Designing a nanobody against the toxin RelE

The surface that the nanobody covered on RelE, an addiction module toxin from unclassified Candidatus Peregrinibacteria, consisted of the C-terminal helix, a neighboring strand, a short helical turn and the edge of a loop. The structures and binding effects described here are plausible, but all were computed and none was measured.

Target: MYKIVITEHFKKQLKKLVKKDRFLKERVINTLNCFDKNQSIAIGRAIFKIRIQGLGKGKSGGYRLYIFLLEAEGILAPICIYSKNDIESISFDELADHFRLIKAELASLL

Starting nanobody: QVQLVESGGGLVQVGGSLRLSCVVSGSVSRLPLVGWYRQAPGKRREMVADILLSSPPTYAGSVKGRFTISRDNAKKTSYLQMNNVKPEDTGVYYCRLYRGGSYWGQGTQVTVSS

Structure prediction before any mutation:
Amino acid sequence: MYKIVITEHFKKQLKKLVKKDRFLKERVINTLNCFDKNQSIAIGRAIFKIRIQGLGKGKSGGYRLYIFLLEAEGILAPICIYSKNDIESISFDELADHFRLIKAELASLL
Amino acid sequence: QVQLVESGGGLVQVGGSLRLSCVVSGSVSRLPLVGWYRQAPGKRREMVADILLSSPPTYAGSVKGRFTISRDNAKKTSYLQMNNVKPEDTGVYYCRLYRGGSYWGQGTQVTVSS
Repeated sequence: MYKIVITEHFKKQLKKLVKKDRFLKERVINTLNCFDKNQSIAIGRAIFKIRIQGLGKGKSGGYRLYIFLLEAEGILAPICIYSKNDIESISFDELADHFRLIKAELASLL
Repeated sequence: QVQLVESGGGLVQVGGSLRLSCVVSGSVSRLPLVGWYRQAPGKRREMVADILLSSPPTYAGSVKGRFTISRDNAKKTSYLQMNNVKPEDTGVYYCRLYRGGSYWGQGTQVTVSS
């Protein structure tokens, strides 16, 4: 069972989406608590991509959540989240920027 | 006070190999995030590789498969092994320690020649 660490960088991203989907925070936390490395899509070493269902009966698109697993430390940290309604996909450069920012914050916290 | 000193730079032929070292000295007990960055003339400094705690290293796409970052925590040293170097690898290489802020070395020049 992993300890979930949420950076300020990720909180800012989530806050924007929660304005439009008030139960998104709960779904994100539940997803992280139920994370299973063996049933998740790895994007690279220690990075996983997870789908999160959208809200409402029209529910189109949903969300994509990228997470970072510090397996030896038993820590799971979300990197970024985006709505499929807003963008089709995130570029590797944009993901790398988010990842760099959360790594710096994690280095300070741990 | 913390100091970072890079070494191992120099002239290397295309396709060759070079190993950079970075020694961290001063009153530090932990190296939570260590990395290597590089800067070519007229360009911004870019990340090459880093290691956060015990996680797998992260590499820039342009060096993946060719460069290897490692570290020796007992010696407070990080290494960048550069294999199959290309002309675009030319630049000043900086080591970085992130520990509540960033510490940088003064850099070591790597020049790739044909």

Numbering runs sequentially along each chain, without an antibody scheme. At the start, the binder's CDR1 and CDR3 lay along the long helix, while CDR2 reached across to the strand and formed a salt bridge from D50 to target K103. Every substitution was made in the binder, on the best design so far, called the template.

1. S54→R replaced a CDR2 serine that hydrogen-bonded to target E73 through both backbone and side chain. With it in place, the binder was predicted to outperform the template. Arginine kept the backbone bond, formed a salt bridge with E73 and lay against target A72, hydrogen-bonding to its backbone. Its reach and positive charge probably suited this acidic spot, and the mutant became the template.

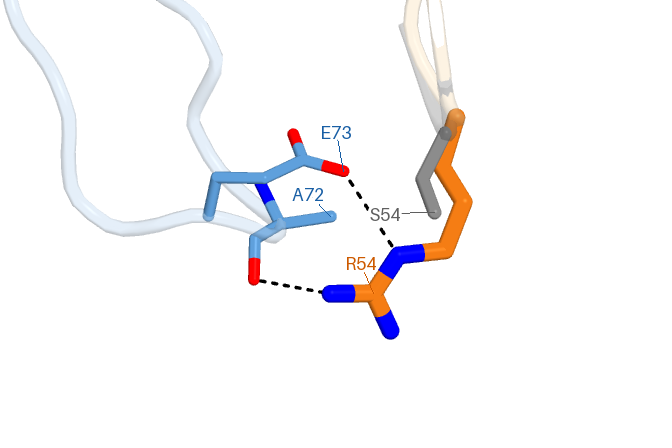
S54→R beside target A72 and E73, with the old side chain gray, the new one orange and target residues blue. The close-ups each come from a single predicted structure, whose polar contacts are dashed; the text goes by what most predictions agree on, which may be fewer bonds.

2. L52→F changed a CDR2 leucine nestled among target F68, L70, K103, L106 and A107. From what the model said, it likely diminished binding. Phenylalanine kept those partners, but binder L53 lost target L110, P56 lost target A46, and binder R96 approached the like charge of target R100. The larger ring may have displaced its neighbors. The template stayed.

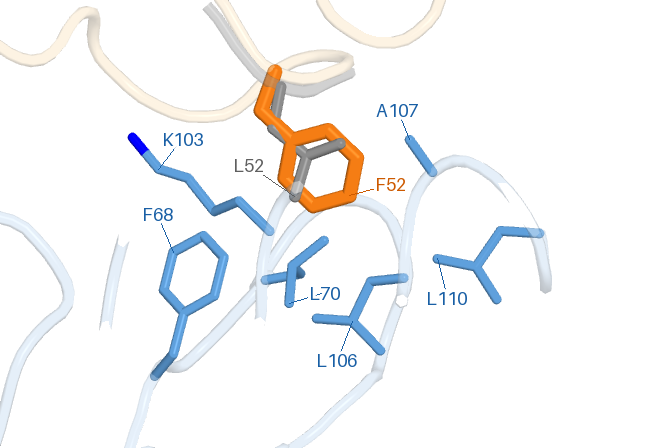
L52→F among target F68, L70, K103, L106 and A107.

3. G100→R added a side chain to a CDR3 glycine that grazed target S108. It seemed to leave predicted affinity about intact. Arginine also only brushed S108, suggesting a tolerant edge position, and was not adopted.

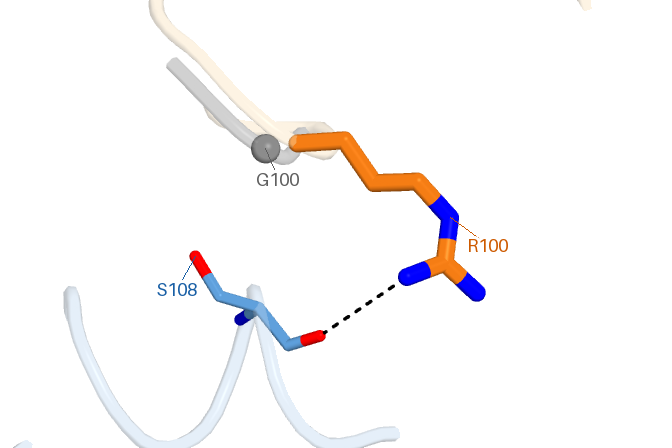
G100→R near target S108.

4. L33→W/R54→M/T58→L/G100→R altered the binder's contacts with target K103 and A107 (from L33), A72 and E73 (R54), F99 and K103 (T58), and S108 (G100). This mutant was predicted to fall far short of the template and could not be placed reliably on the target. Added bulk against the helix and the removal of polar bonds were both possible causes.

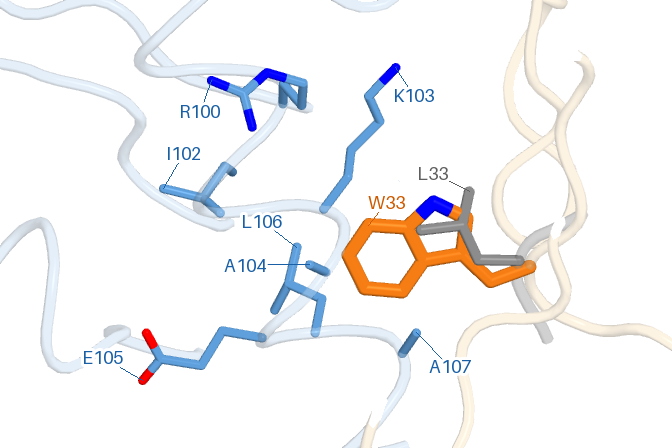
L33→W near target K103, A104 and A107, with the mutant laid onto the template's pose.

5. P32→A/G100→R changed a CDR1 proline resting on target A107 and the glycine beside target S108. According to the model, the pair likely weakened binding greatly, leaving no dependable binding geometry. Since G100→R alone had been neutral, suspicion fell on losing the rigid proline, at least in this template.

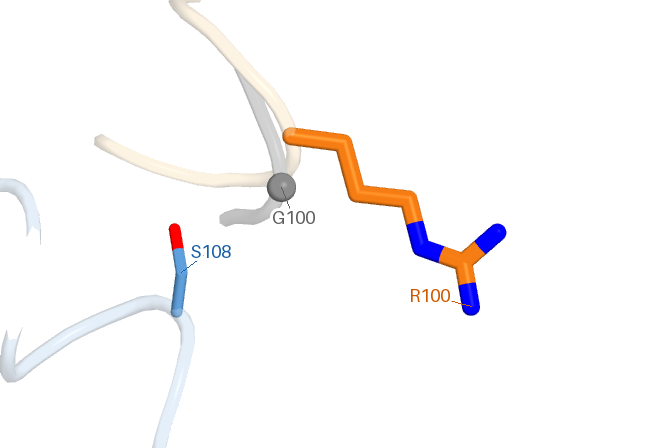
G100→R near target S108, with the mutant laid onto the template's pose.

6. Y98→D/G100→R replaced a CDR3 tyrosine lying against target A104, along with the same glycine. The pair seemed to enhance predicted affinity. Aspartate only skimmed target A104 and A107, arginine skimmed S108, and binder L33 gained A104. Given the neutral result for G100→R alone, Y98→D was the likelier contributor, perhaps by making room for L33 or bringing negative charge toward a helix bearing basic residues. Both were carried forward.

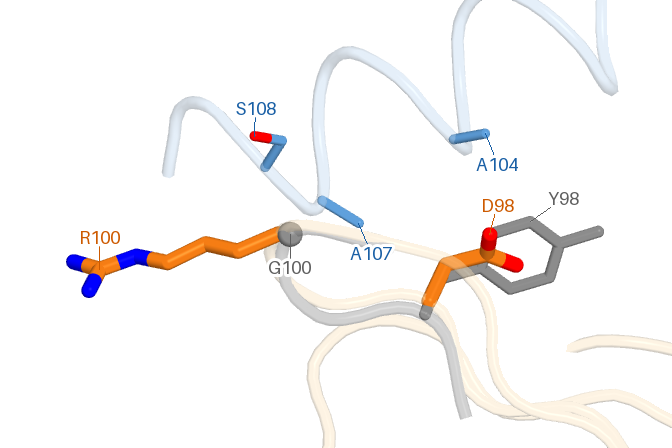
Y98→D/G100→R beside target A104, A107 and S108.

7. P32→I/S55→N/Y59→R/D98→S involved P32 on target A107, S55 on target F68, Y59 with no lasting contact, and D98 close to target A104 and A107. With these in place, the binder was predicted to underperform the template badly. Isoleucine kept A107, asparagine added target L70 and a hydrogen bond to E73, and serine just reached A107. However, R59 sat near target R45. That repulsion, or the loss of aspartate, may have outweighed the new contacts.

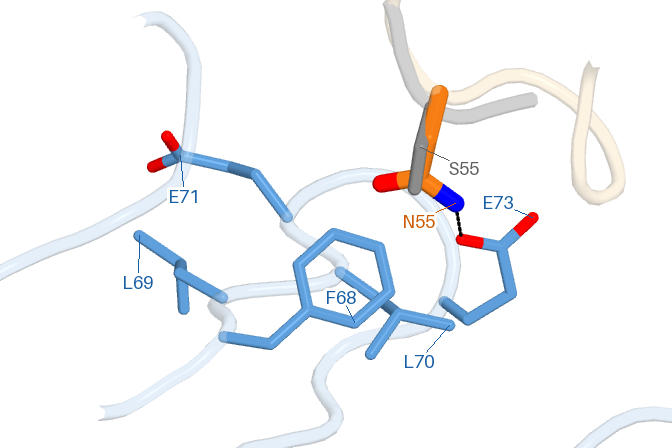
S55→N near target F68, L70 and E73.

8. D98→S/R100→W replaced two CDR3 residues in light contact with target A104, A107 and S108. The model indicated that binding likely dropped sharply. Tryptophan settled against S108, but serine only grazed A107 and binder L33 lost A104. D98→S had now appeared in two poor mutants, hinting that aspartate mattered, though neither isolated it.

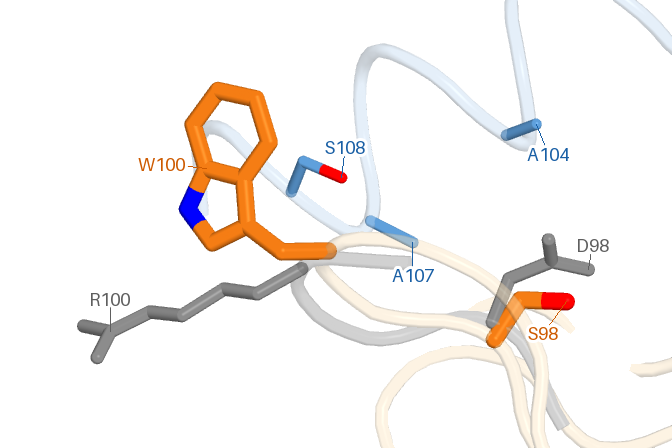
D98→S/R100→W beside target A104, A107 and S108.

9. R30→D/P56→F changed a CDR1 arginine hydrogen-bonded to the backbone of target L110 and a CDR2 proline against target R45 and A46. The pair seemed to diminish predicted affinity greatly. Aspartate made no lasting contact. Phenylalanine added target F68, L70 and F99, but binder L52 lost L106 and A107, and L53 lost L110. The ring may have levered CDR2 away from the helix.

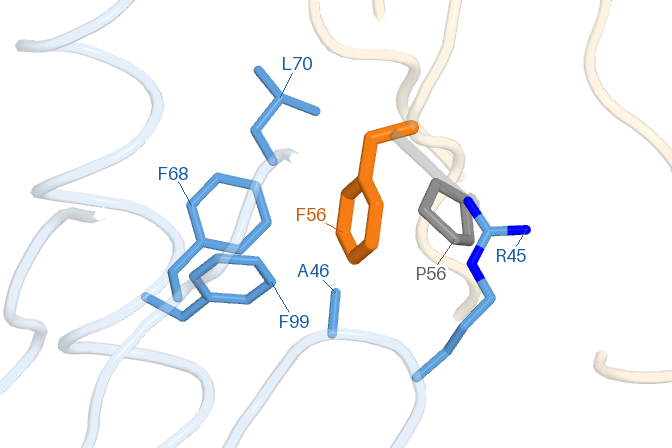
P56→F among target R45, A46, F68, L70 and F99.

10. D50→E/L52→P altered the salt bridge to target K103 and the leucine between the target's strand and helix. This binder was expected to perform far worse than the template, and no trustworthy complex emerged. Proline could have distorted CDR2 and underfilled the hydrophobic patch, while the longer glutamate could have misplaced the charge.

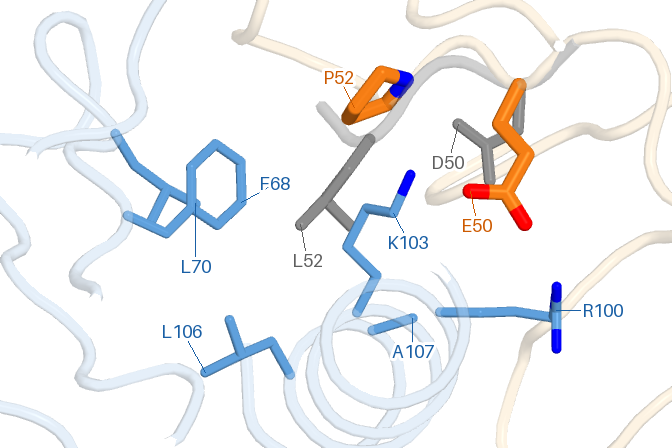
D50→E/L52→P near target F68, L70, K103 and L106, with the mutant laid onto the template's pose.

11. R54→Y removed the arginine that engaged target A72 and E73. From what the model said, it likely diminished binding severely. Tyrosine held no stable contact, and binder T58 lost target F99. This single substitution supported the inference that the site favored a flexible, positively charged hydrogen-bond donor.

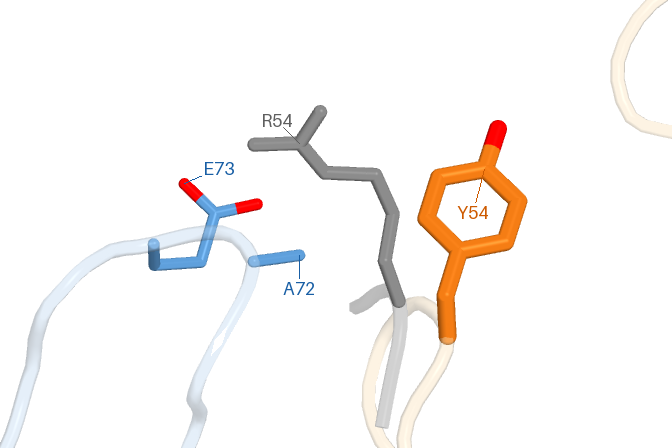
R54→Y beside target A72 and E73.

12. L53→W enlarged a CDR2 leucine touching target E73 and L110. It seemed to lower predicted affinity. Tryptophan kept both partners, but binder R30 lost its hydrogen bond to the L110 backbone, perhaps because the ring crowded the target's C-terminus.

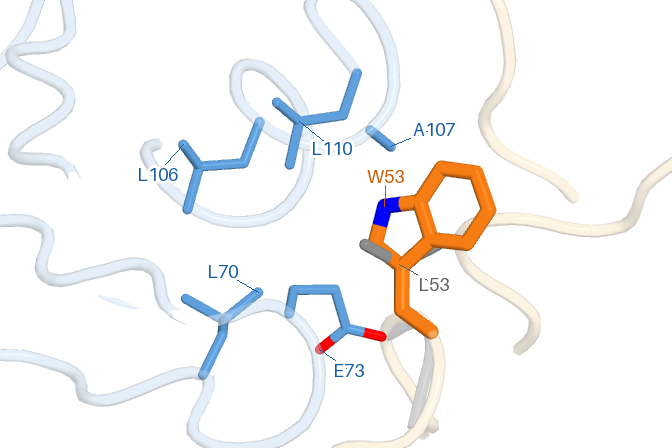
L53→W near target L70, E73 and L110.

13. P32→Y/L33→I/L53→N/Y59→Q changed P32 on target A107, L33 on target K103, A104 and A107, L53 on target E73 and L110, and the noncontacting Y59. With these in place, the binder was predicted to trail the template by a wide margin. Its position on the target was uncertain, so contacts offered no explanation, although several nonpolar contact residues had been reshaped at once.

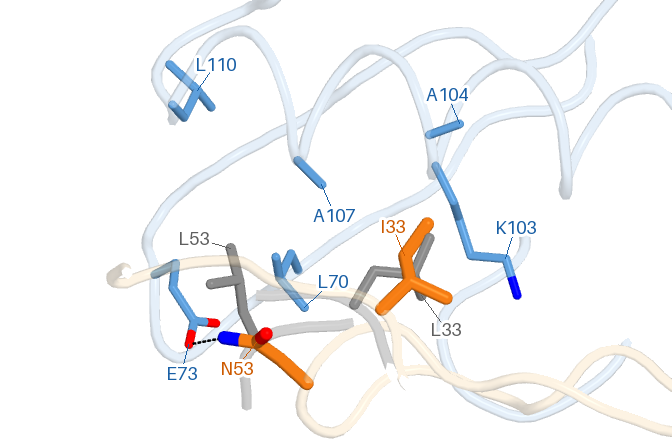
L33→I/L53→N near target E73, K103, A107 and L110, with the mutant laid onto the template's pose.

14. L33→M/D98→W replaced the leucine on target K103, A104 and A107 and the aspartate near the same alanines. In the model, binding likely weakened greatly. The binder shifted: methionine had no stable partner, tryptophan merely brushed target E73, and binder P32, P56 and T58 lost target A107, R45 and F99, respectively. The new pair probably fitted poorly against the helix.

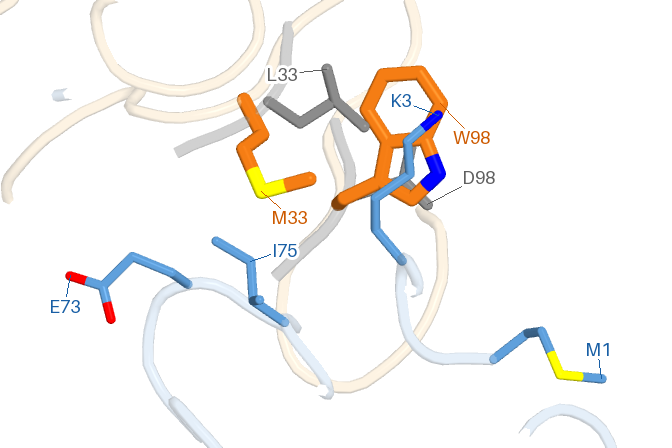
L33→M/D98→W with target M1, K3, E73 and I75, the template being laid onto the new pose.

15. S55→A removed the hydroxyl from a serine lying against target F68. It seemed to leave predicted affinity essentially unchanged. Alanine kept the contact, so the hydroxyl was probably dispensable. The template stayed.

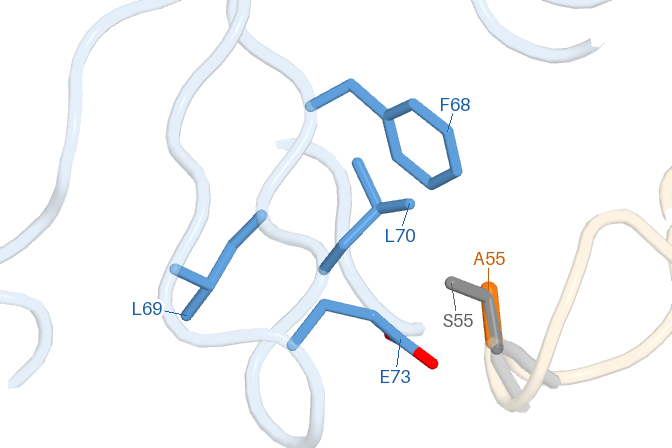
S55→A near target F68 and L70.

16. S29→F/P32→A/L52→F/S55→A changed the noncontacting S29 in CDR1, P32 on target A107, L52 in the patch around target F68, L70 and L106, and S55 on F68. With these in place, the binder was predicted to outperform the template, and it took over that role. F29 made no lasting contact, A32 grazed A107, and F52 and A55 kept their predecessors' partners. Binder L53 traded target L110 for L70 and D98 settled against target A104, while R30 lost L110, L33 lost A107 and R96 neared target R100. Both P32→A and L52→F had appeared in poorer mutants, so their effects apparently depended on context. Smaller neighbors may have accommodated the ring, but the contacts did not single out a cause.

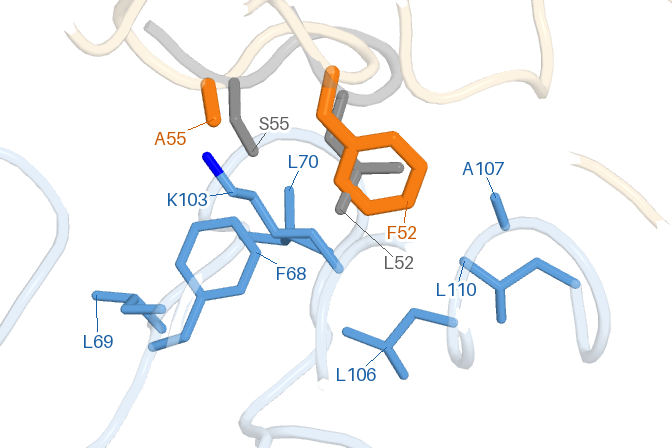
L52→F/S55→A among target F68, L70, K103, L106 and A107.

Mutant 16 was the best design overall, with a confidently modelled interface and predicted binding far better than at the start. It carried S29→F/P32→A/L52→F/S54→R/S55→A/Y98→D/G100→R. In its complex, binder R99 hydrogen-bonded to the backbone of target A107, and the backbone of binder R100 bonded to target S108.

Final nanobody: QVQLVESGGGLVQVGGSLRLSCVVSGSVFRLALVGWYRQAPGKRREMVADIFLRAPPTYAGSVKGRFTISRDNAKKTSYLQMNNVKPEDTGVYYCRLDRRGSYWGQGTQVTVSS

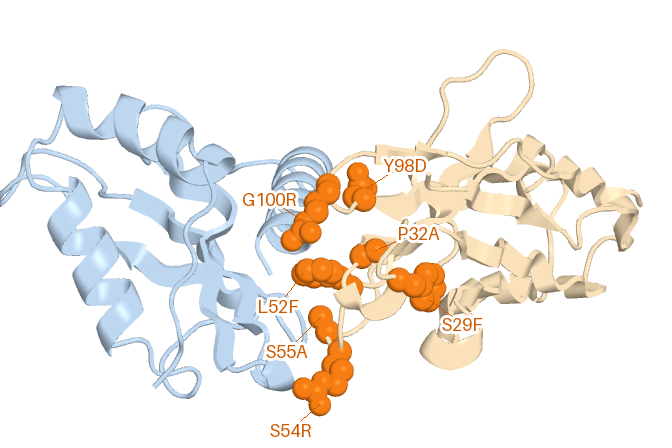
The final complex, with the target pale blue, the binder pale orange and side chains differing from the start as orange spheres.

For this target, the predictions favored an interface centered on CDR2. Binder position 52 called for a hydrophobic side chain against target F68, L70 and L106: leucine, or phenylalanine with accompanying changes. Position 54 favored arginine facing target E73, and a small residue sufficed at 55. D50 and T58 held target K103 in the best design, though neither was varied alone. Along the helix, the favored designs kept leucine at binder 33 and aspartate at 98, while 100 tolerated glycine or arginine. The predictions disfavored tyrosine at 54 and tryptophan at 53. Less certainly, because these came in combinations, they argued against large rings at 33, 56 and 98, proline at 52, and positive charge at 59 near target R45.